# Side-chain preferences at a minibinder interface with octanoyltransferase

## The starting design and its site

The starting design is a helical minibinder of 68 residues that lays its first two helices against an octanoyltransferase from Bacillales. All complexes here are predicted, and effects on binding are estimated from the modelled interfaces rather than measured.

Target sequence: MFAVERLGKVPYMETWDKQKELVKQIDQGLIPNQLLLLEHPHTITMGRGSHVENLLFSKEQYEQQGIRVVEIDRGGDVTYHGPGQLVGYPIFFLGEGNYDAHSYLRSLEEVLIRTLKHWGIEAGRKEPYTGAWVGDVKIAAIGVKFNRGRTRRGYITSHGFALNVNTDLRYFNMIIPCGIQEYGVTSMEKLLGQKVDLNEVMDQVVKSFQDVFGWDLVKN

Starting binder sequence: MTAEEISKEYFETFLKVFHFMLNTFEKYTTEQQKILQDLTQETKKEKNPQKKLELMQKLYGLQIYFLQ

Backbone model:
Amino acid sequence: MFAVERLGKVPYMETWDKQKELVKQIDQGLIPNQLLLLEHPHTITMGRGSHVENLLFSKEQYEQQGIRVVEIDRGGDVTYHGPGQLVGYPIFFLGEGNYDAHSYLRSLEEVLIRTLKHWGIEAGRKEPYTGAWVGDVKIAAIGVKFNRGRTRRGYITSHGFALNVNTDLRYFNMIIPCGIQEYGVTSMEKLLGQKVDLNEVMDQVVKSFQDVFGWDLVKN
Amino acid sequence: MTAEEISKEYFETFLKVFHFMLNTFEKYTTEQQKILQDLTQETKKEKNPQKKLELMQKLYGLQIYFLQ
């Protein structure tokens, strides 16, 4: 079973803190699995191993233009989040032996592929990369963390996916992420030629999670 | 130029460069994109305020030139 919370547009750091708290509560068996669905204001996230060469401008210059730059405590690439991008954070307990890292990532990709099919968008996978792809361009990014349970045997997931629904794709020009630089990005809006109702996409994401994971929704 | 004049001109030129990077970058060829990105990084690293301004002005000029 899992509960869904739709947060609106919230700062990156607040939802990162919320994820950490949910991981603890799920590890303690206090709440069911959680799916957070949200948007962020204009935000560039930098992994701990990121270099200044992944940014075109200084942190001050970005912030003067309304783009928050946030350093996060994990390895990985620089990426962009902003209004119109649907961010999903599944905070799920995965019992030891039920999922491995690859199986979980494939399940998130399947959720995105099924969701996109509702709008007639034929998305797929692109080895060796994660995410959802339409041909050679990425429409959704996936990045996760497995937090070892301290009370329960298994892992609690955090982070998740970012699906370009109505994303202003121009903001990806402001960074040089390794994978995206090579292949480019797209969005549902770009492919369909019109804005898409984010609430409808969230509804389909929730349905796809139920179908792919075989779990029921918790009321509230 | 005074330090104040250099700083003001730099900021005004940066706004134009940022605008072009945001709005027109995808219209450039892959080679042109690389040139613009490399020059932007060079400008970021430059410590001398007058040279830094000259690099930002060059960057803006190339963004326009590449659209021809």

Binder helix 1 spans two helical parts of the target. Its F14, V17 and F18 gather around target F57, with F14 also reaching target Q61 and Q65, and F18 reaching Q65 and M174. Further along, binder M21, L22, N23 and F25 meet the target stretch from R170 to M174. Helix 2 faces loops: its Q37, T40, Q41 and K44 follow target V52 to F57, and Q37 also reaches target I176 and Q181.

Each variant is made from the best design so far, called the parent sequence, and is compared with it.

## Helix 1 and the target helices

The variant L15->E + F18->L greatly reduces predicted binding. In the parent sequence, binder L15 only grazes target Q65, whereas F18 rests against target F57, Q65 and M174. With a charge added at one position and a ring removed from the other, the binder can no longer be placed reliably. This pair alone cannot show which substitution is responsible, and neither is kept.

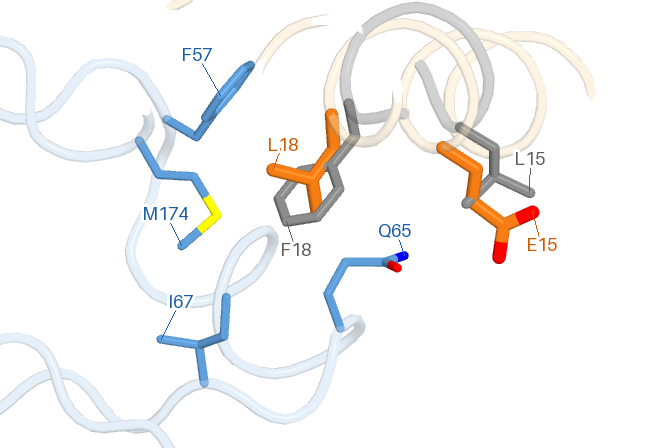
L15->E + F18->L near target F57, Q65, I67 and M174, with old side chains in gray, new ones in orange and target residues in blue. In every panel, a dashed line is a polar contact in that particular model; the discussion ignores those that don't recur across predictions.

Predicted binding is also sharply reduced by E26->G. Binder E26 has only marginal contact with target N173, so the contacts do not explain why the variant lacks a dependable pose. One possibility is that glycine, with its flexible backbone, loosens this part of helix 1. The starting design remains the parent sequence.

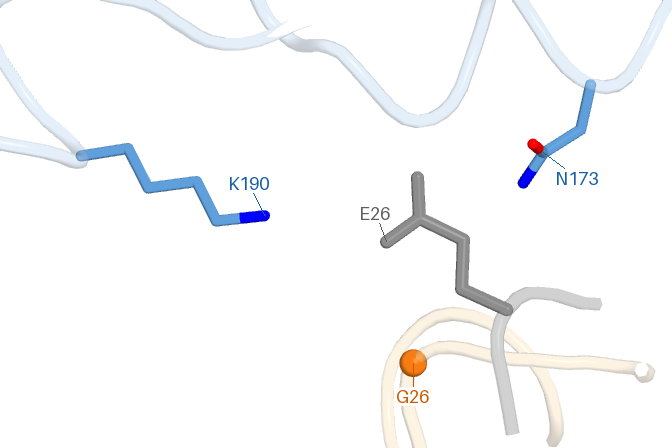
E26->G, laid onto the earlier design's pose, with target N173 and K190.

With F11->Q, predicted binding is improved. The phenylalanine hardly reaches target Q64, while the glutamine forms a hydrogen bond to it. A polar side chain plausibly suits this polar edge of the site better than a large hydrophobic ring with little to lie against. Q11 is carried forward.

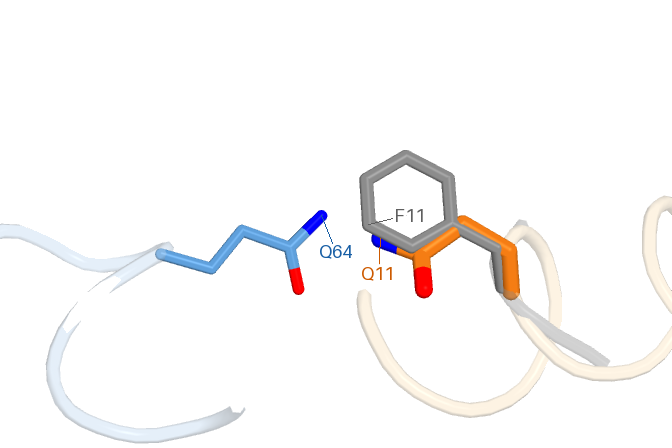
F11->Q beside target Q64.

On this new parent sequence, Y10->W + M21->G reduces predicted binding. Binder Y10 hydrogen bonds to target Q61, but tryptophan lacks the hydroxyl and only brushes that residue. Glycine at position 21 gives up most of the methionine's packing against target M174. New contacts appear elsewhere, from binder H19 to target Q65 and from binder Q37 to target P177 and the C178 backbone, but apparently do not compensate. Either substitution could account for the decline, and both are dropped.

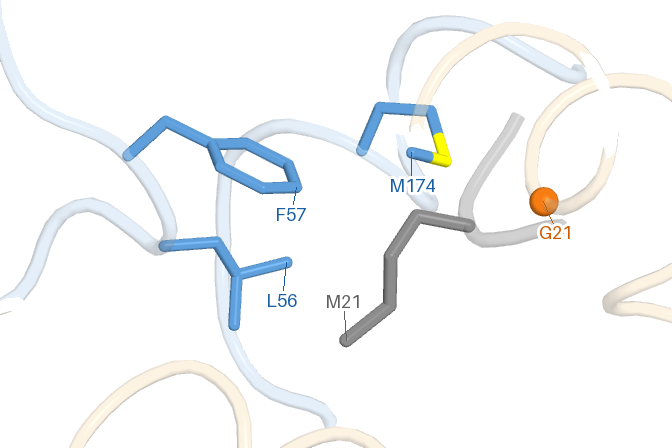
M21->G with target L56, F57 and M174.

Q11->N leaves predicted binding essentially unchanged. Asparagine carries the same amide on a shorter side chain, and it loses the hydrogen bond to target Q64 without finding another stable partner. This suggests that the earlier gain owes more to replacing phenylalanine with a polar residue than to that particular bond. The parent sequence keeps Q11.

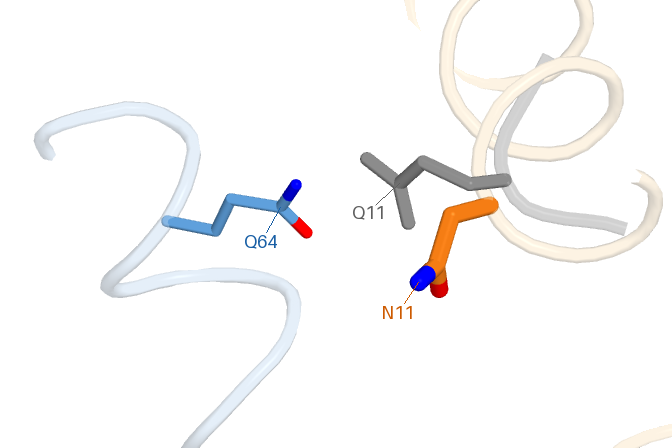
Q11->N beside target Q64.

## The nonpolar face of helix 1

Made alone, F18->L greatly reduces predicted binding. The binder's phenylalanine bridges target F57, Q65 and M174, and with leucine no reliable complex emerges. Leucine is hydrophobic too, so the reach and flat shape of the ring probably matter. The substitution is discarded, and its effect is enough to explain the first variant, although L15->E remains untested on its own.

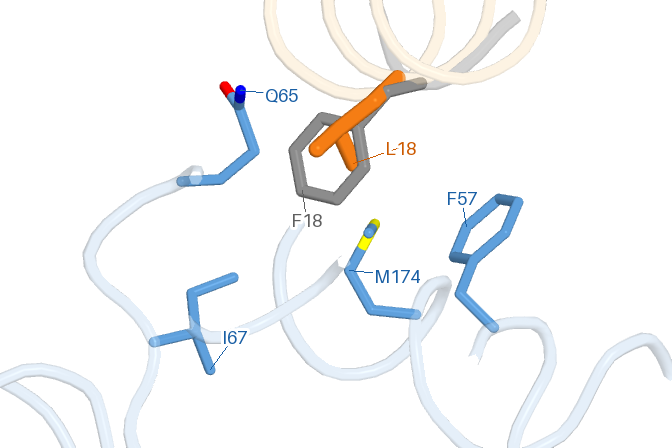
F18->L among target F57, Q65, I67 and M174.

A large reduction in predicted binding follows F25->D. Binder F25 lies against target N173, whereas the aspartate variant has no well-defined position on the target. Although asparagine is polar, its flat amide can pack against a ring. A short, charged side chain likely covers it poorly and is costly to shield from water. F25 stays.

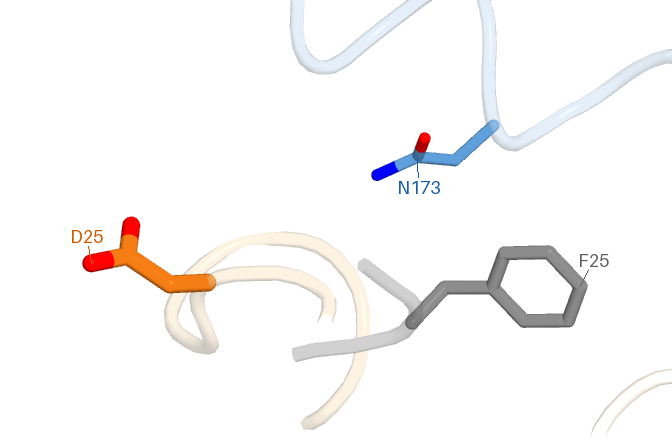
F25->D, superposed on the earlier design's pose, beside target N173.

For L22->W, predicted binding is strongly reduced. Binder L22 nestles among target R170, Y171 and M174, and the tryptophan variant cannot be positioned with confidence. The much larger indole may not fit the space that leucine fills, in which case extra hydrophobic surface is no help. The parent sequence retains leucine.

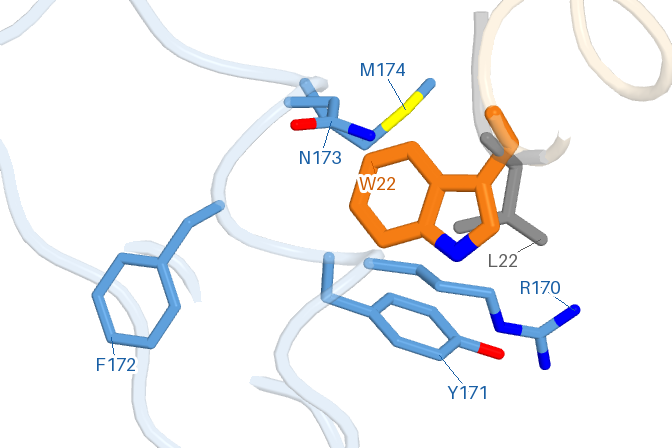
L22->W, laid onto the earlier design's pose, with target R170 through M174.

F18->R likewise leaves predicted binding greatly reduced. The ring's contacts with target F57, Q65 and M174 give way to an uncertain placement of the whole binder. Arginine has ample length, but it would bring a charge into a largely nonpolar patch and presumably cannot reproduce the packing of phenylalanine. It is not adopted.

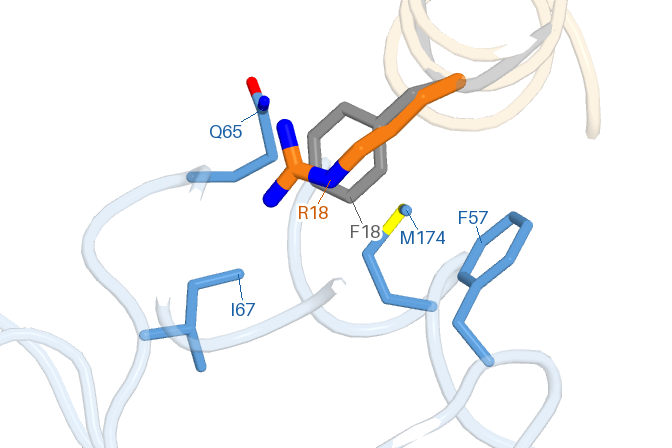
F18->R, overlaid on the earlier design's pose, among target F57, Q65, I67 and M174.

Predicted binding is reduced by a wide margin with F14->L. Binder F14 lies across target F57, Q61 and Q65, and leucine keeps F57 and Q61 but loses Q65. Elsewhere, binder F18 picks up target I67, while binder Q37 loses its packing on target L56. The smaller side chain appears to cover the target helix less fully and may alter how the binder sits. F14 is retained.

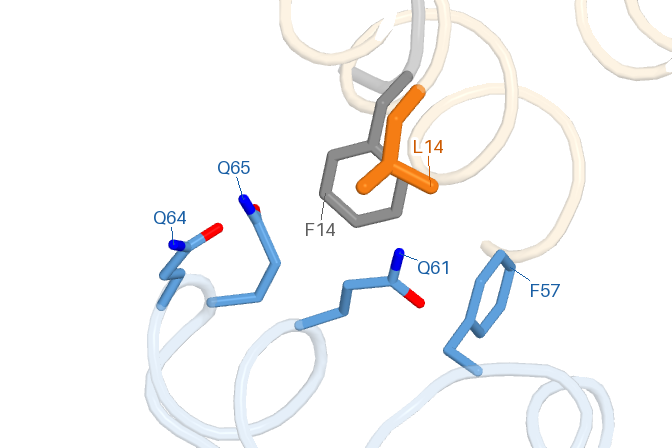
F14->L with target F57, Q61, Q64 and Q65.

## Helix 2, the target loops and the adjoining helix 1 surface

T40->A improves predicted binding. On binder helix 2, threonine contacts target L56 and F57, and alanine in this variant keeps L56. Nearby hydrogen bonds to the target backbone rearrange: binder Q41 gains target N54, and binder K44 exchanges target V52 for E53. Alanine favors helices and brings no hydroxyl to these nonpolar residues, so it may let helix 2 settle more comfortably against the loop. A40 joins Q11 in the parent sequence.

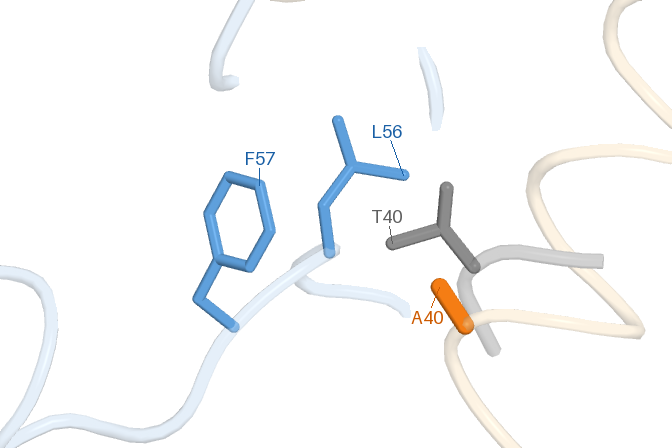
T40->A beside target L56 and F57.

Back on helix 1, F14->Y + L22->K greatly reduces predicted binding. Binder Y14 still meets target F57 and Q61 and adds a hydrogen bond to the Q61 backbone, but like leucine it loses Q65. Binder K22 keeps target R170 and Y171 and hydrogen bonds to the latter, yet it loses M174 and puts its positive charge near that of R170. Binder F18 also loses a contact with target Y62, and the recent hydrogen bond changes on helix 2 reverse. Charge repulsion and poorer packing are both plausible causes, but the substitutions cannot be judged separately. Neither is carried forward.

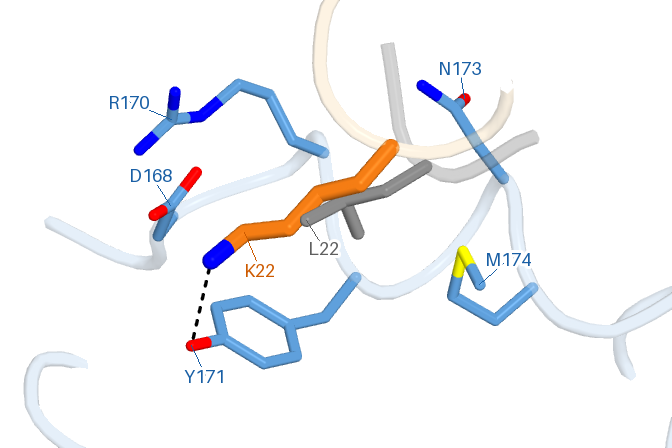
L22->K with target D168, R170, Y171, N173 and M174.

With H19->P + Q41->R, predicted binding is improved. Binder H19 has no lasting contact with the target, and proline only skims target Q65. Binder Q41 hydrogen bonds to the backbone of target E53, N54 and L55. Arginine keeps just the E53 bond but lies against target E53, L56 and I176, spanning both loops. Binder Q37 and D38 gain hydrogen bonds to target Q181, and Q37 also bonds to the target N173 backbone, while the bonds from binder L22 to target N173 and from binder K44 to target E53 disappear.

Arginine's reach, together with its positive charge near acidic E53, offers a reasonable explanation. However, no variant isolates it, and the contribution of proline, which usually strains a helix, is unknown. Both substitutions enter the parent sequence.

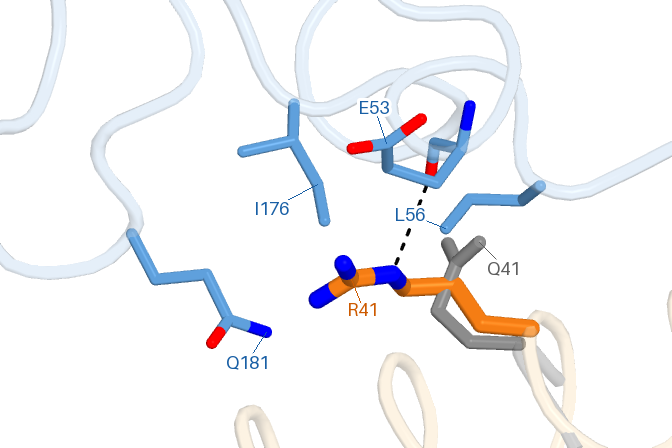
Q41->R, with the old binder laid onto the new pose, among target E53, L56, I176 and Q181.

## Helix 1 and the approach of helix 3

Predicted binding is about unchanged by E26->H. Binder E26 lightly touches target L169, R170 and N173, whereas histidine makes no consistent contact, and the hydrogen bond from binder D38 to target Q181 is lost. Neither that bond nor the negative charge at position 26 seems essential, which fits the idea that glycine does its harm through the backbone. E26 remains in the parent sequence.

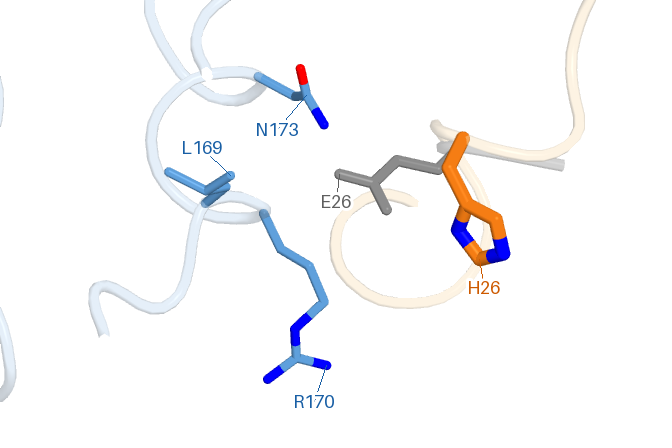
E26->H near target L169, R170 and N173.

The variant F18->H + L59->V shows severely reduced predicted binding. In the parent sequence, binder F18 now contacts target F57, Y62, Q65, I67 and M174, while L59 on binder helix 3 scarcely reaches target F57. The variant yields no trustworthy pose. The smaller, more polar histidine ring is the likelier cause, given the other results at position 18, but an effect of valine cannot be excluded. Neither substitution is kept.

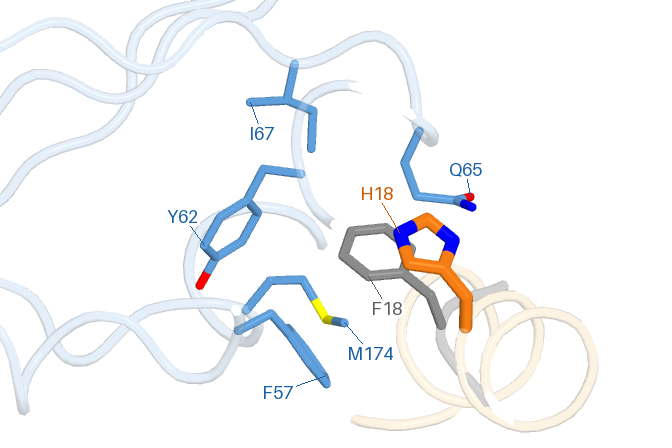
F18->H, laid onto the earlier design's pose, among target F57, Y62, Q65, I67 and M174.

## The interface as a whole

The best design of the series carries F11->Q + H19->P + T40->A + Q41->R. Its predicted binding is greatly improved over the start, and its interface is modelled with confidence.

Final binder sequence: MTAEEISKEYQETFLKVFPFMLNTFEKYTTEQQKILQDLARETKKEKNPQKKLELMQKLYGLQIYFLQ

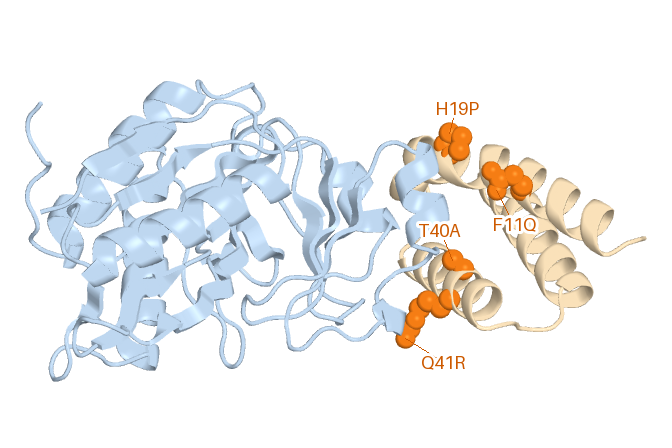
The final complex, with the target in pale blue, the binder in pale orange and the side chains that differ from the start as orange spheres.

The predictions favor a closely fitted hydrophobic face on binder helix 1. It needs phenylalanine at positions 14 and 18 against target F57 and Q65, leucine at 22 against target R170, Y171 and M174, and phenylalanine at 25 over target N173. Binder Y10 and M21 also appear worth keeping, though they are tested only together. At the margins, position 11 prefers a polar amide to phenylalanine, and position 26 accepts glutamate or histidine.

On binder helix 2, the predictions favor a small alanine at 40 beside target L56 and, in combination with P19, a long arginine at 41 reaching target E53 and I176. Binder Q37 and K44 supply hydrogen bonds to the target loops, although neither is varied. The changes to avoid are smaller or charged replacements for the central phenylalanines, tryptophan at 22, glycine at 26 and, probably, a positive charge next to target R170. Across this series, preserving well-fitted nonpolar packing appears to matter more for predicted binding than adding hydrogen bonds.